Researcher: The target is Mobile element protein from Hyphomicrobiales, possibly just one domain of it, and the binder is a nanobody. Both are numbered straight along the chain, not by an antibody scheme.
Target sequence: MPTSSCYGLSPTNEEERIYLESLIREDFERCHPDDTFDDLKRRASFSKEDKGLLRDWMAVAARRAAADPARTSRLTTAA
Starting nanobody: QVQLQESGGGLVQPGGSLTLSCAASGYPFSDLDLGWFRQAPGKENEGVAAILGYRGRTTYADSVKGRFTISRDNAKDTVYLRMNSLKPEDTAIYYCASLTLSGPGSVLKLYWGQGTQVTVSS
How does the starting design sit?

Modeller: One caution first: structures and binding effects alike are computed, and however plausible they look, none has been measured. In the model, the nanobody covers a largely helical, strongly charged surface. The target's Arg42 is the hub. The binder's Asp33, in CDR1, forms a salt bridge with it, and Leu52 of CDR2 and Leu99, Leu101 and Leu108 of CDR3 all lie against it. Leu99 also makes a backbone hydrogen bond to Arg42 and reaches the target's Phe46, a greasy spot shared with the binder's Phe37, Ala50 and Thr59. Toward the edges, Pro104 meets the target's Ile18, the backbone of Ser106 hydrogen-bonds to Lys41, and the side chain of Arg57 hydrogen-bonds to the backbone of Asp34, though it also sits near the like-charged Arg43.

Researcher: The first step pairs two swaps, G35S in CDR1 and P104D in CDR3. Gly35 only grazes the target's Phe46, while Pro104 rests on Ile18. What happens?

Modeller: The pair is predicted to impair binding, so the starting design remains the incumbent. The model doesn't settle on a reliable position for the variant, so no new contacts can be read. A likely factor is polarity, since both swaps put polar groups near nonpolar target residues, but the two can't be separated.

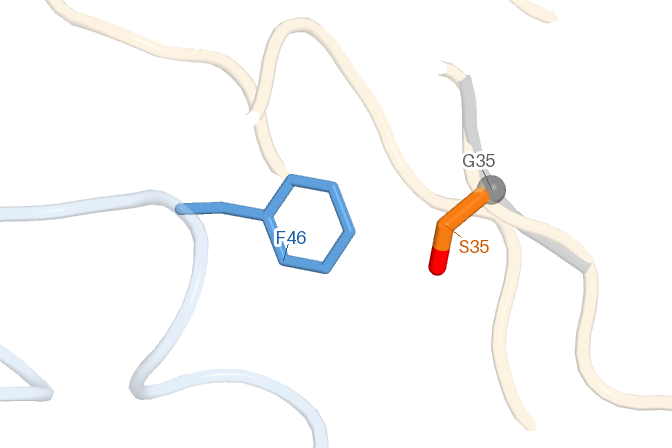
G35S, with the old side chain in gray, the new one in orange and the target's Phe46 in blue; the variant is laid onto the earlier design's pose. Here and below, any dashes link polar atoms that lie close in one sampled model; only those that persist from model to model count as bonds in the text.

Researcher: The next step goes back to Gly35 with G35V and adds L99Q. Leu99 lies against Arg42 and Phe46 and hydrogen-bonds to Arg42 through its backbone. Does a greasier residue 35 help?

Modeller: Not in this company: the modelled interface deteriorates, and the incumbent stays. Again the pose is too uncertain to show what replaces the old contacts. Glutamine is polar where leucine met Phe46, which may contribute, but Val35 could be at fault too.

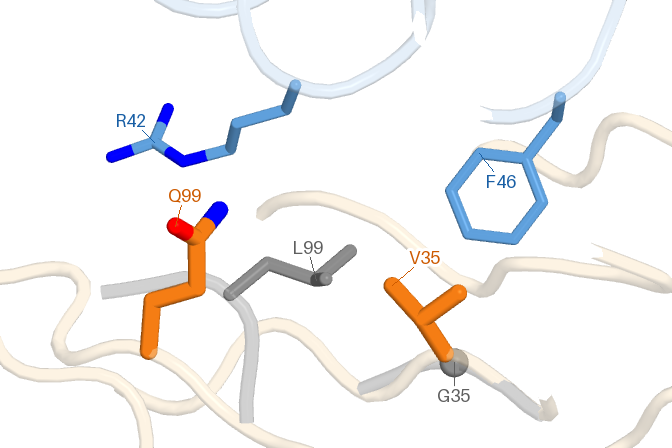
L99Q and G35V, laid onto the earlier design's pose, with the target's Arg42 and Phe46.

Researcher: Now a single swap, L101N in CDR3. Leu101 sits against the target's Asp38 and Arg42. With charges on both, might a polar side chain suit them better?

Modeller: It is expected to reduce affinity, and the incumbent is unchanged. No trustworthy placement emerges for Asn101. The likely reason is that asparagine gives up leucine's nonpolar surface, which can lie along the carbon chain of Arg42.

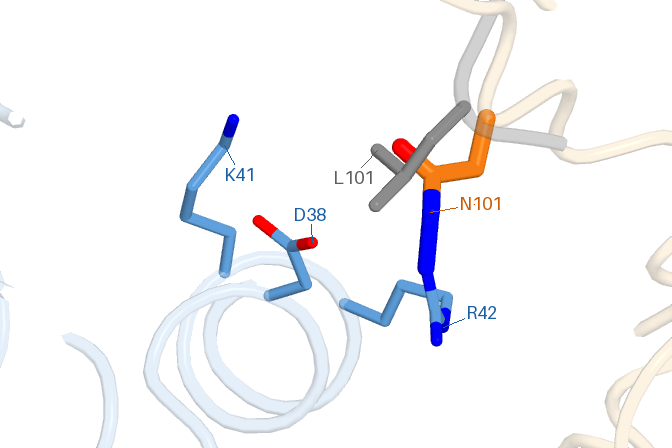
L101N, with the target's Asp38, Lys41 and Arg42.

Researcher: L99I is gentler. It trades one greasy side chain for another of equal size, at the position that touches Arg42 and Phe46. Is that tolerated?

Modeller: Apparently not. Binding is predicted to get worse, and the swap is dropped. The variant's pose is unclear, so contacts offer no explanation. Size and polarity barely change, which leaves side-chain shape as a tentative suspect.

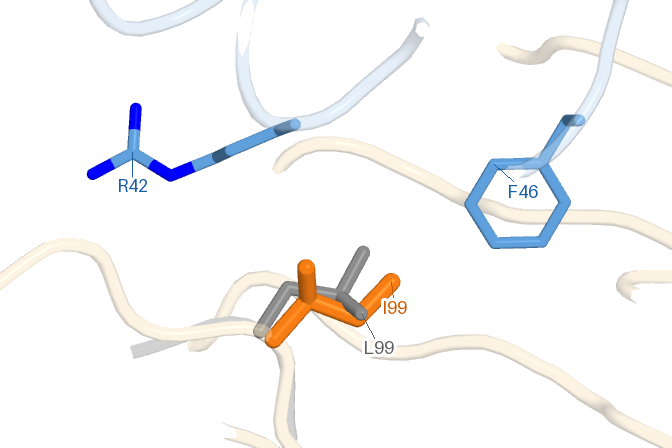
L99I, laid onto the earlier design's pose, with the target's Arg42 and Phe46.

Researcher: The same exchange two positions along is L101I. Leu101 still touches Asp38 and Arg42.

Modeller: Here the modelled interface improves, and the Ile101 design becomes the incumbent. Ile101 meets the same two residues, Asp38 and Arg42, so the contacts don't account for the gain. They show only that the site accepts this other nonpolar shape.

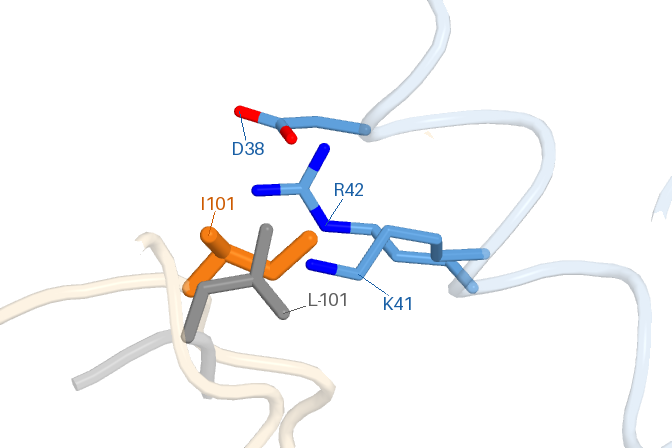
L101I, with the target's Asp38, Lys41 and Arg42.

Researcher: L110F is next, near the end of CDR3. Leu110 has no lasting contact with the target. Can a larger ring find one?

Modeller: Only just, and predicted binding stays level, so the incumbent is kept. Phe110 grazes the target's Ser45, while elsewhere the binder's Asp62 loses its contact with Lys48. The small gain and the small loss may offset each other.

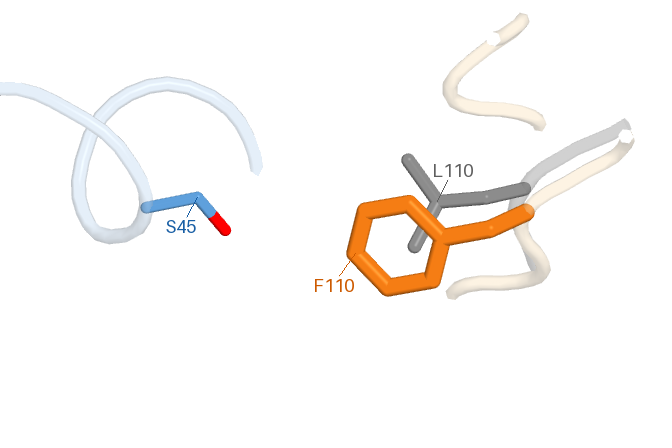
L110F, with the target's Ser45.

Researcher: Back to residue 104, this time alone: P104I. In the incumbent, Pro104 no longer holds a steady contact, though Ile18 lies nearby. Does a greasy side chain recover it?

Modeller: The swap is predicted to impair binding, and the incumbent stands. The model can't place Ile104 with confidence, so whether it reaches Ile18 is unknown, and the contacts don't explain the drop.

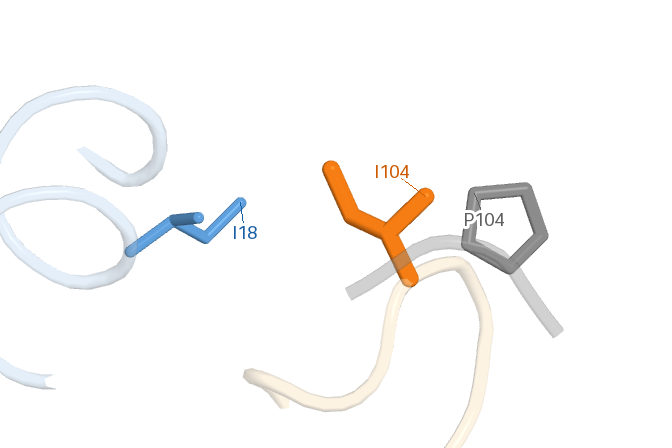
P104I, with the target's Ile18.

Researcher: V107I adds a single carbon in CDR3. Val107 lightly touches the target's Glu14 and Arg17.

Modeller: Expected affinity is essentially unchanged, and Val107 stays. Ile107 rests more firmly on Glu14 but no longer registers against Arg17. One contact seems to be exchanged for another, at a spot where both partners are charged and a greasy side chain has little to gain.

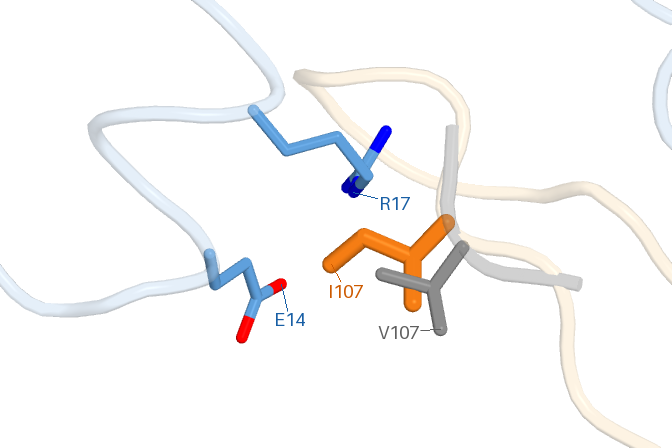
V107I, with the target's Glu14 and Arg17.

Researcher: The next step changes two neighbours in CDR2, G53K and Y54R. Neither Gly53 nor Tyr54 has a steady contact, but the target's loop nearby carries Asp34 and Asp35. What do two positive charges do?

Modeller: They are predicted to improve binding by a wide margin, and the double swap becomes the incumbent. The side chain of Arg54 hydrogen-bonds to the backbone of Asp34 and lies against Asp35 and Thr36. Arg55, which isn't edited, gains a salt bridge with Asp34. Lys53 touches nothing steadily. Positive charge beside an acidic loop is the likely reason, but with no variant separating the two swaps, neither can claim the gain alone.

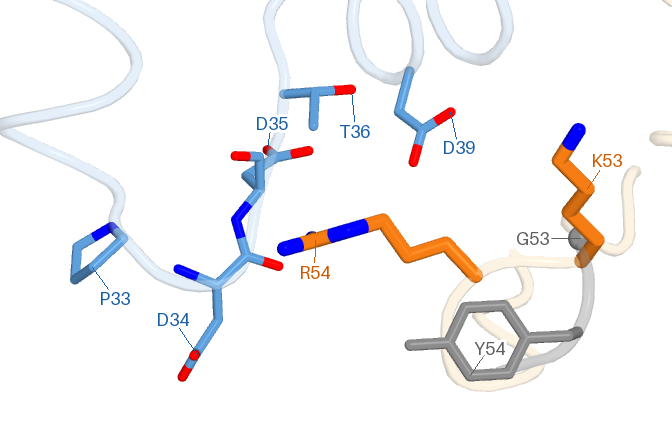
Y54R and G53K, with the old binder laid onto the new pose and the target's Pro33, Asp34, Asp35, Thr36 and Asp39.

Researcher: P104I returns in this new setting. Pro104 still lacks a steady contact. Is the answer the same?

Modeller: It shifts: the modelled interface neither gains nor loses, and proline is kept. Ile104 now lies against Glu14 and Ile18, and the backbone hydrogen bond from Gly105 moves from Arg17 to Lys41. The new nonpolar contact with Ile18 makes sense, but it brings no predicted advantage.

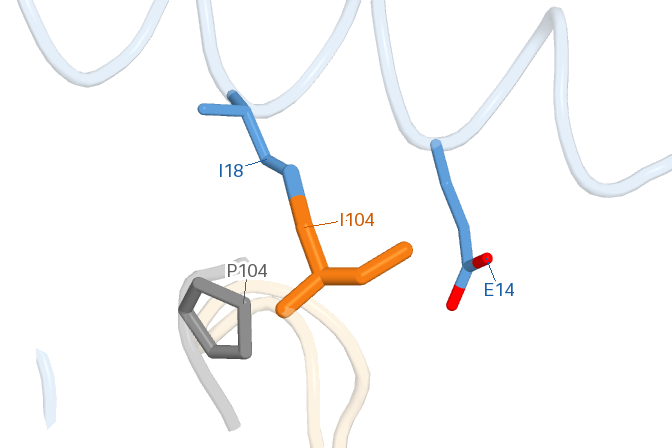
P104I in the newer design, with the target's Glu14 and Ile18.

Researcher: L52H turns to the middle of CDR2. Leu52 now touches Asp39, Arg42 and Arg43. Could histidine engage those charges?

Modeller: The prediction is a severe loss of binding, so Leu52 remains. No dependable pose is available for His52. Histidine is more polar than leucine and may give up nonpolar contact with the arginines' carbon chains.

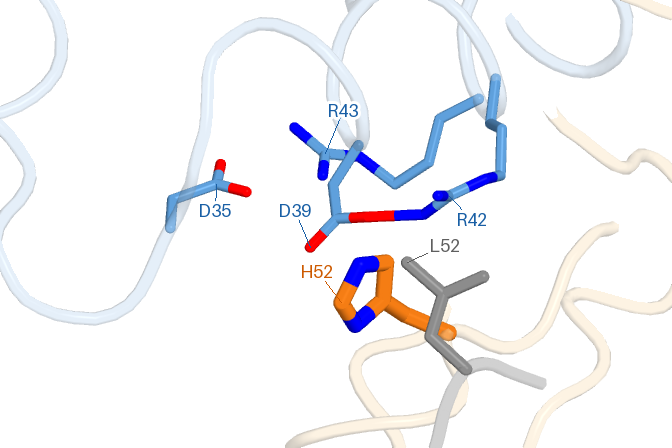
L52H, with the target's Asp35, Asp39, Arg42 and Arg43.

Researcher: Another pair, L99Y with S106A. Leu99 keeps its contacts with Arg42 and Phe46 and its backbone hydrogen bond to Arg42. Ser106 hydrogen-bonds to Lys41, also through its backbone.

Modeller: Affinity is expected to fall sharply, and the incumbent holds. The variant's arrangement is too uncertain to say which contacts survive. Tyrosine is bulkier than leucine and carries a polar hydroxyl, so a poor fit at 99 is plausible. The share due to Ala106 can't be isolated.

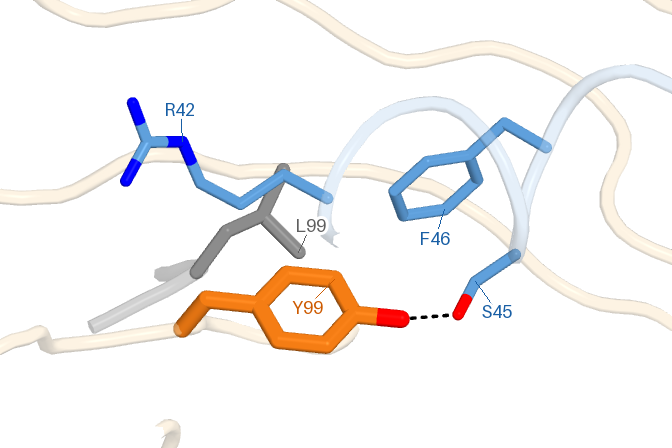
L99Y, from the step that also carries S106A, with the target's Arg42, Ser45 and Phe46.

Researcher: I101V trims the isoleucine adopted earlier. Ile101 now touches Asp38, Lys41 and Arg42.

Modeller: No real change is predicted, so Ile101 stays in the incumbent. Val101 keeps Asp38 and Arg42 but loses Lys41. Valine is a little smaller yet still nonpolar, which may be why so little changes.

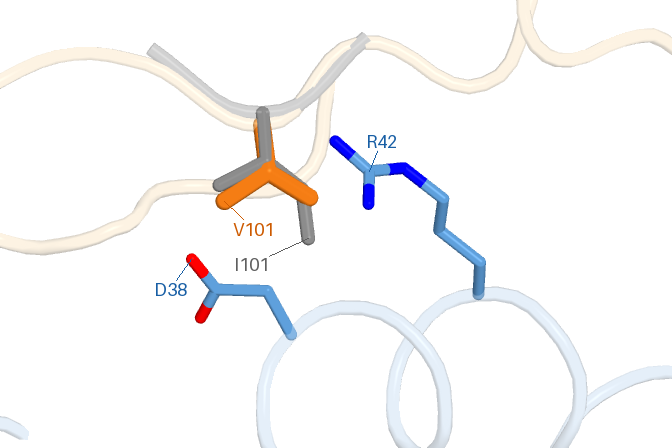
I101V, with the old binder laid onto the new pose and the target's Asp38 and Arg42.

Researcher: D33T removes a charge from CDR1. Asp33 touches Arg42 and forms a salt bridge with it, but also sits near the target's Asp39, which is negative too. Does relieving that repulsion pay?

Modeller: On balance, no. The swap is predicted to weaken binding, and Asp33 is retained. Thr33 still touches Arg42 but can't form the salt bridge, and Arg54 loses its contact with Thr36. Losing the opposite charge probably costs more than easing the clash with Asp39 returns.

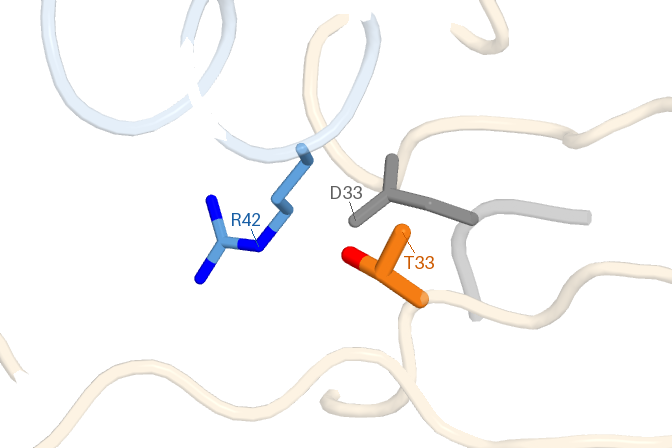
D33T, with the target's Arg42.

Researcher: L110F gets a second look, now with Lys53 and Arg54 in place. Leu110 still makes no steady contact.

Modeller: This time the swap is predicted to improve binding, and the Phe110 design becomes the incumbent. Yet Phe110 only brushes Ser45, as it did before. So faint a contact hardly explains the gain; the one visible difference is that no other contact is lost this time.

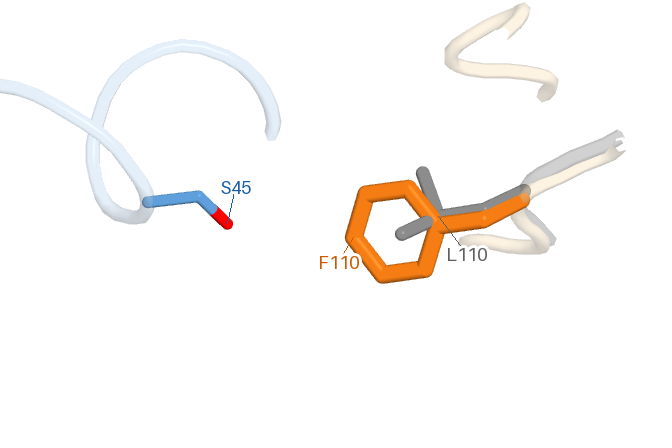
L110F in the newer design, with the target's Ser45.

Researcher: L52F keeps residue 52 greasy but makes it larger and aromatic. Leu52 touches Asp39, Arg42 and Arg43.

Modeller: The modelled interface deteriorates, and leucine stays. Phe52 still lies on Arg42 and Arg43 but loses Asp39, and the neighbouring Thr59 loses its contact with Arg43. The larger ring may crowd the site.

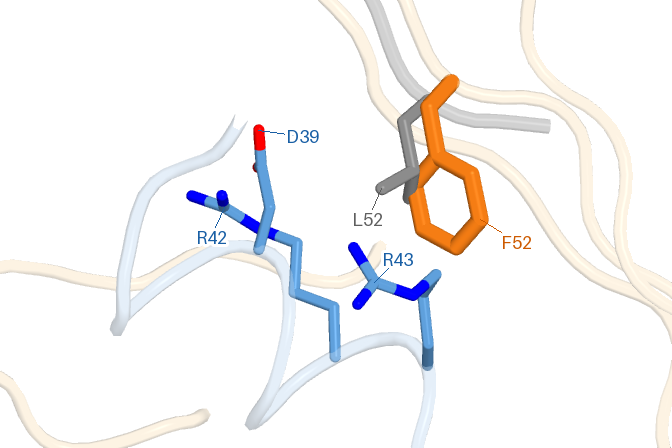
L52F, with the target's Asp39, Arg42 and Arg43.

Researcher: L99D puts a negative charge where Leu99 meets Arg42 and Phe46. Can it pair with the arginine?

Modeller: Any such pairing doesn't rescue it: the swap is expected to reduce affinity drastically, and the incumbent is unchanged. The pose is unresolved, so a new salt bridge can't be confirmed. A charged group beside Phe46, in place of a nonpolar one, is the probable problem.

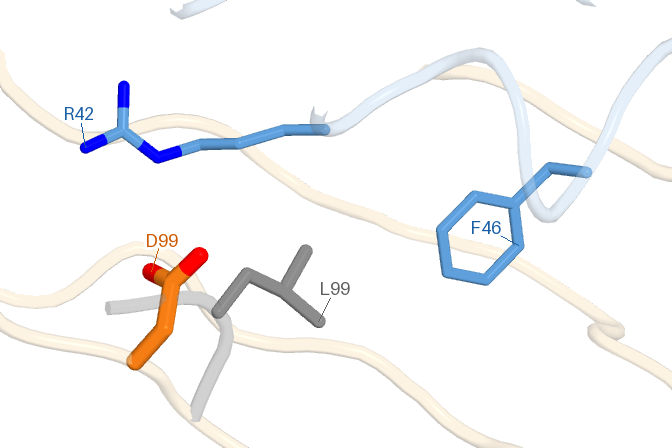
L99D, laid onto the earlier design's pose, with the target's Arg42 and Phe46.

Researcher: L52H comes back together with G105D. Leu52 touches Asp39, Arg42 and Arg43, and Gly105 makes a backbone hydrogen bond to Arg17. Does an acidic residue near Arg17 compensate?

Modeller: No compensation appears; a heavy loss of binding is predicted, and the incumbent is kept. Neither new side chain can be placed reliably. L52H alone does as badly in an earlier incumbent, so the polar histidine may well be enough to cause this, and the effect of Asp105 stays unknown.

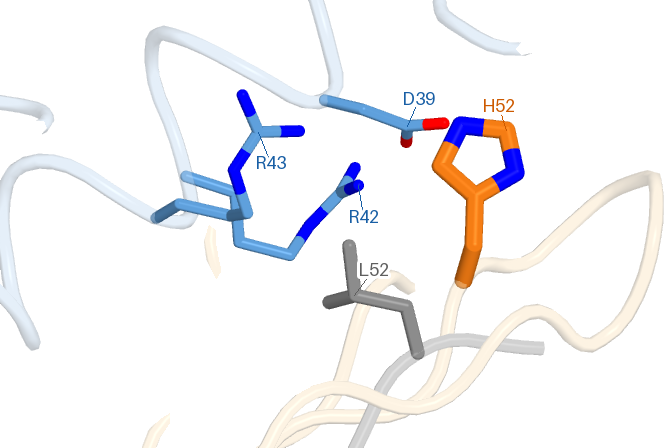
L52H, from the step that also carries G105D, with the target's Asp39, Arg42 and Arg43.

Researcher: Which design stands at the end?

Modeller: The one carrying L101I, G53K, Y54R and L110F. It is predicted to bind far better than the starting design, though confidence in its modelled interface is only moderate.
Final nanobody: QVQLQESGGGLVQPGGSLTLSCAASGYPFSDLDLGWFRQAPGKENEGVAAILKRRGRTTYADSVKGRFTISRDNAKDTVYLRMNSLKPEDTAIYYCASLTISGPGSVLKFYWGQGTQVTVSS

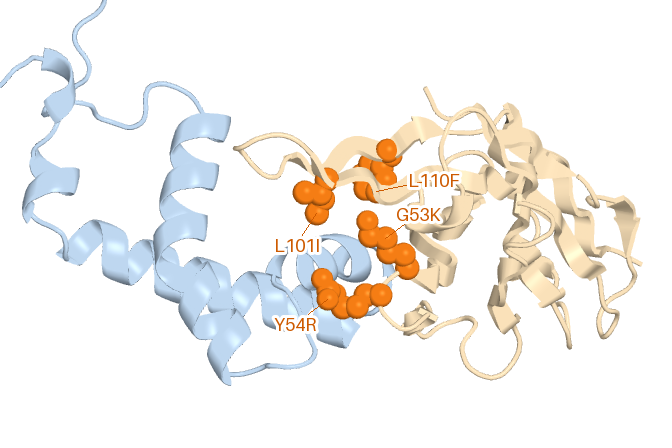
The whole final complex, with the target in pale blue, the binder in pale orange and the side chains that differ from the start as orange spheres.

Researcher: What does this target want from a binder?

Modeller: The predictions favor a nonpolar core around Arg42 and Phe46, ringed by well-placed charges. At 99, leucine is the side chain to keep: isoleucine and aspartate each fail alone, and glutamine and tyrosine fail in pairs. At 52, leucine again does best, with histidine too polar and phenylalanine probably too large. Position 101 wants a nonpolar, branched side chain; isoleucine beats leucine, valine matches isoleucine, and asparagine loses.

Charge matters around that core. Asp33 is worth keeping for its salt bridge with Arg42, despite Asp39 nearby. Facing the acidic loop, positive side chains in CDR2 are favored: in the final model Arg55 pairs with Asp34 and Arg57 with Asp35, while Arg54 touches Thr36. How much Lys53 adds is unresolved.

Other positions teach less. Phe110 helps only in the later setting, for reasons the contacts don't show. Ile104 and Ile107 bring no predicted gain, and changes at Gly35 are tested only alongside others, so their losses can't be assigned. What to avoid most clearly is polar or charged replacements at 52 and 99, even though charged target residues lie close by.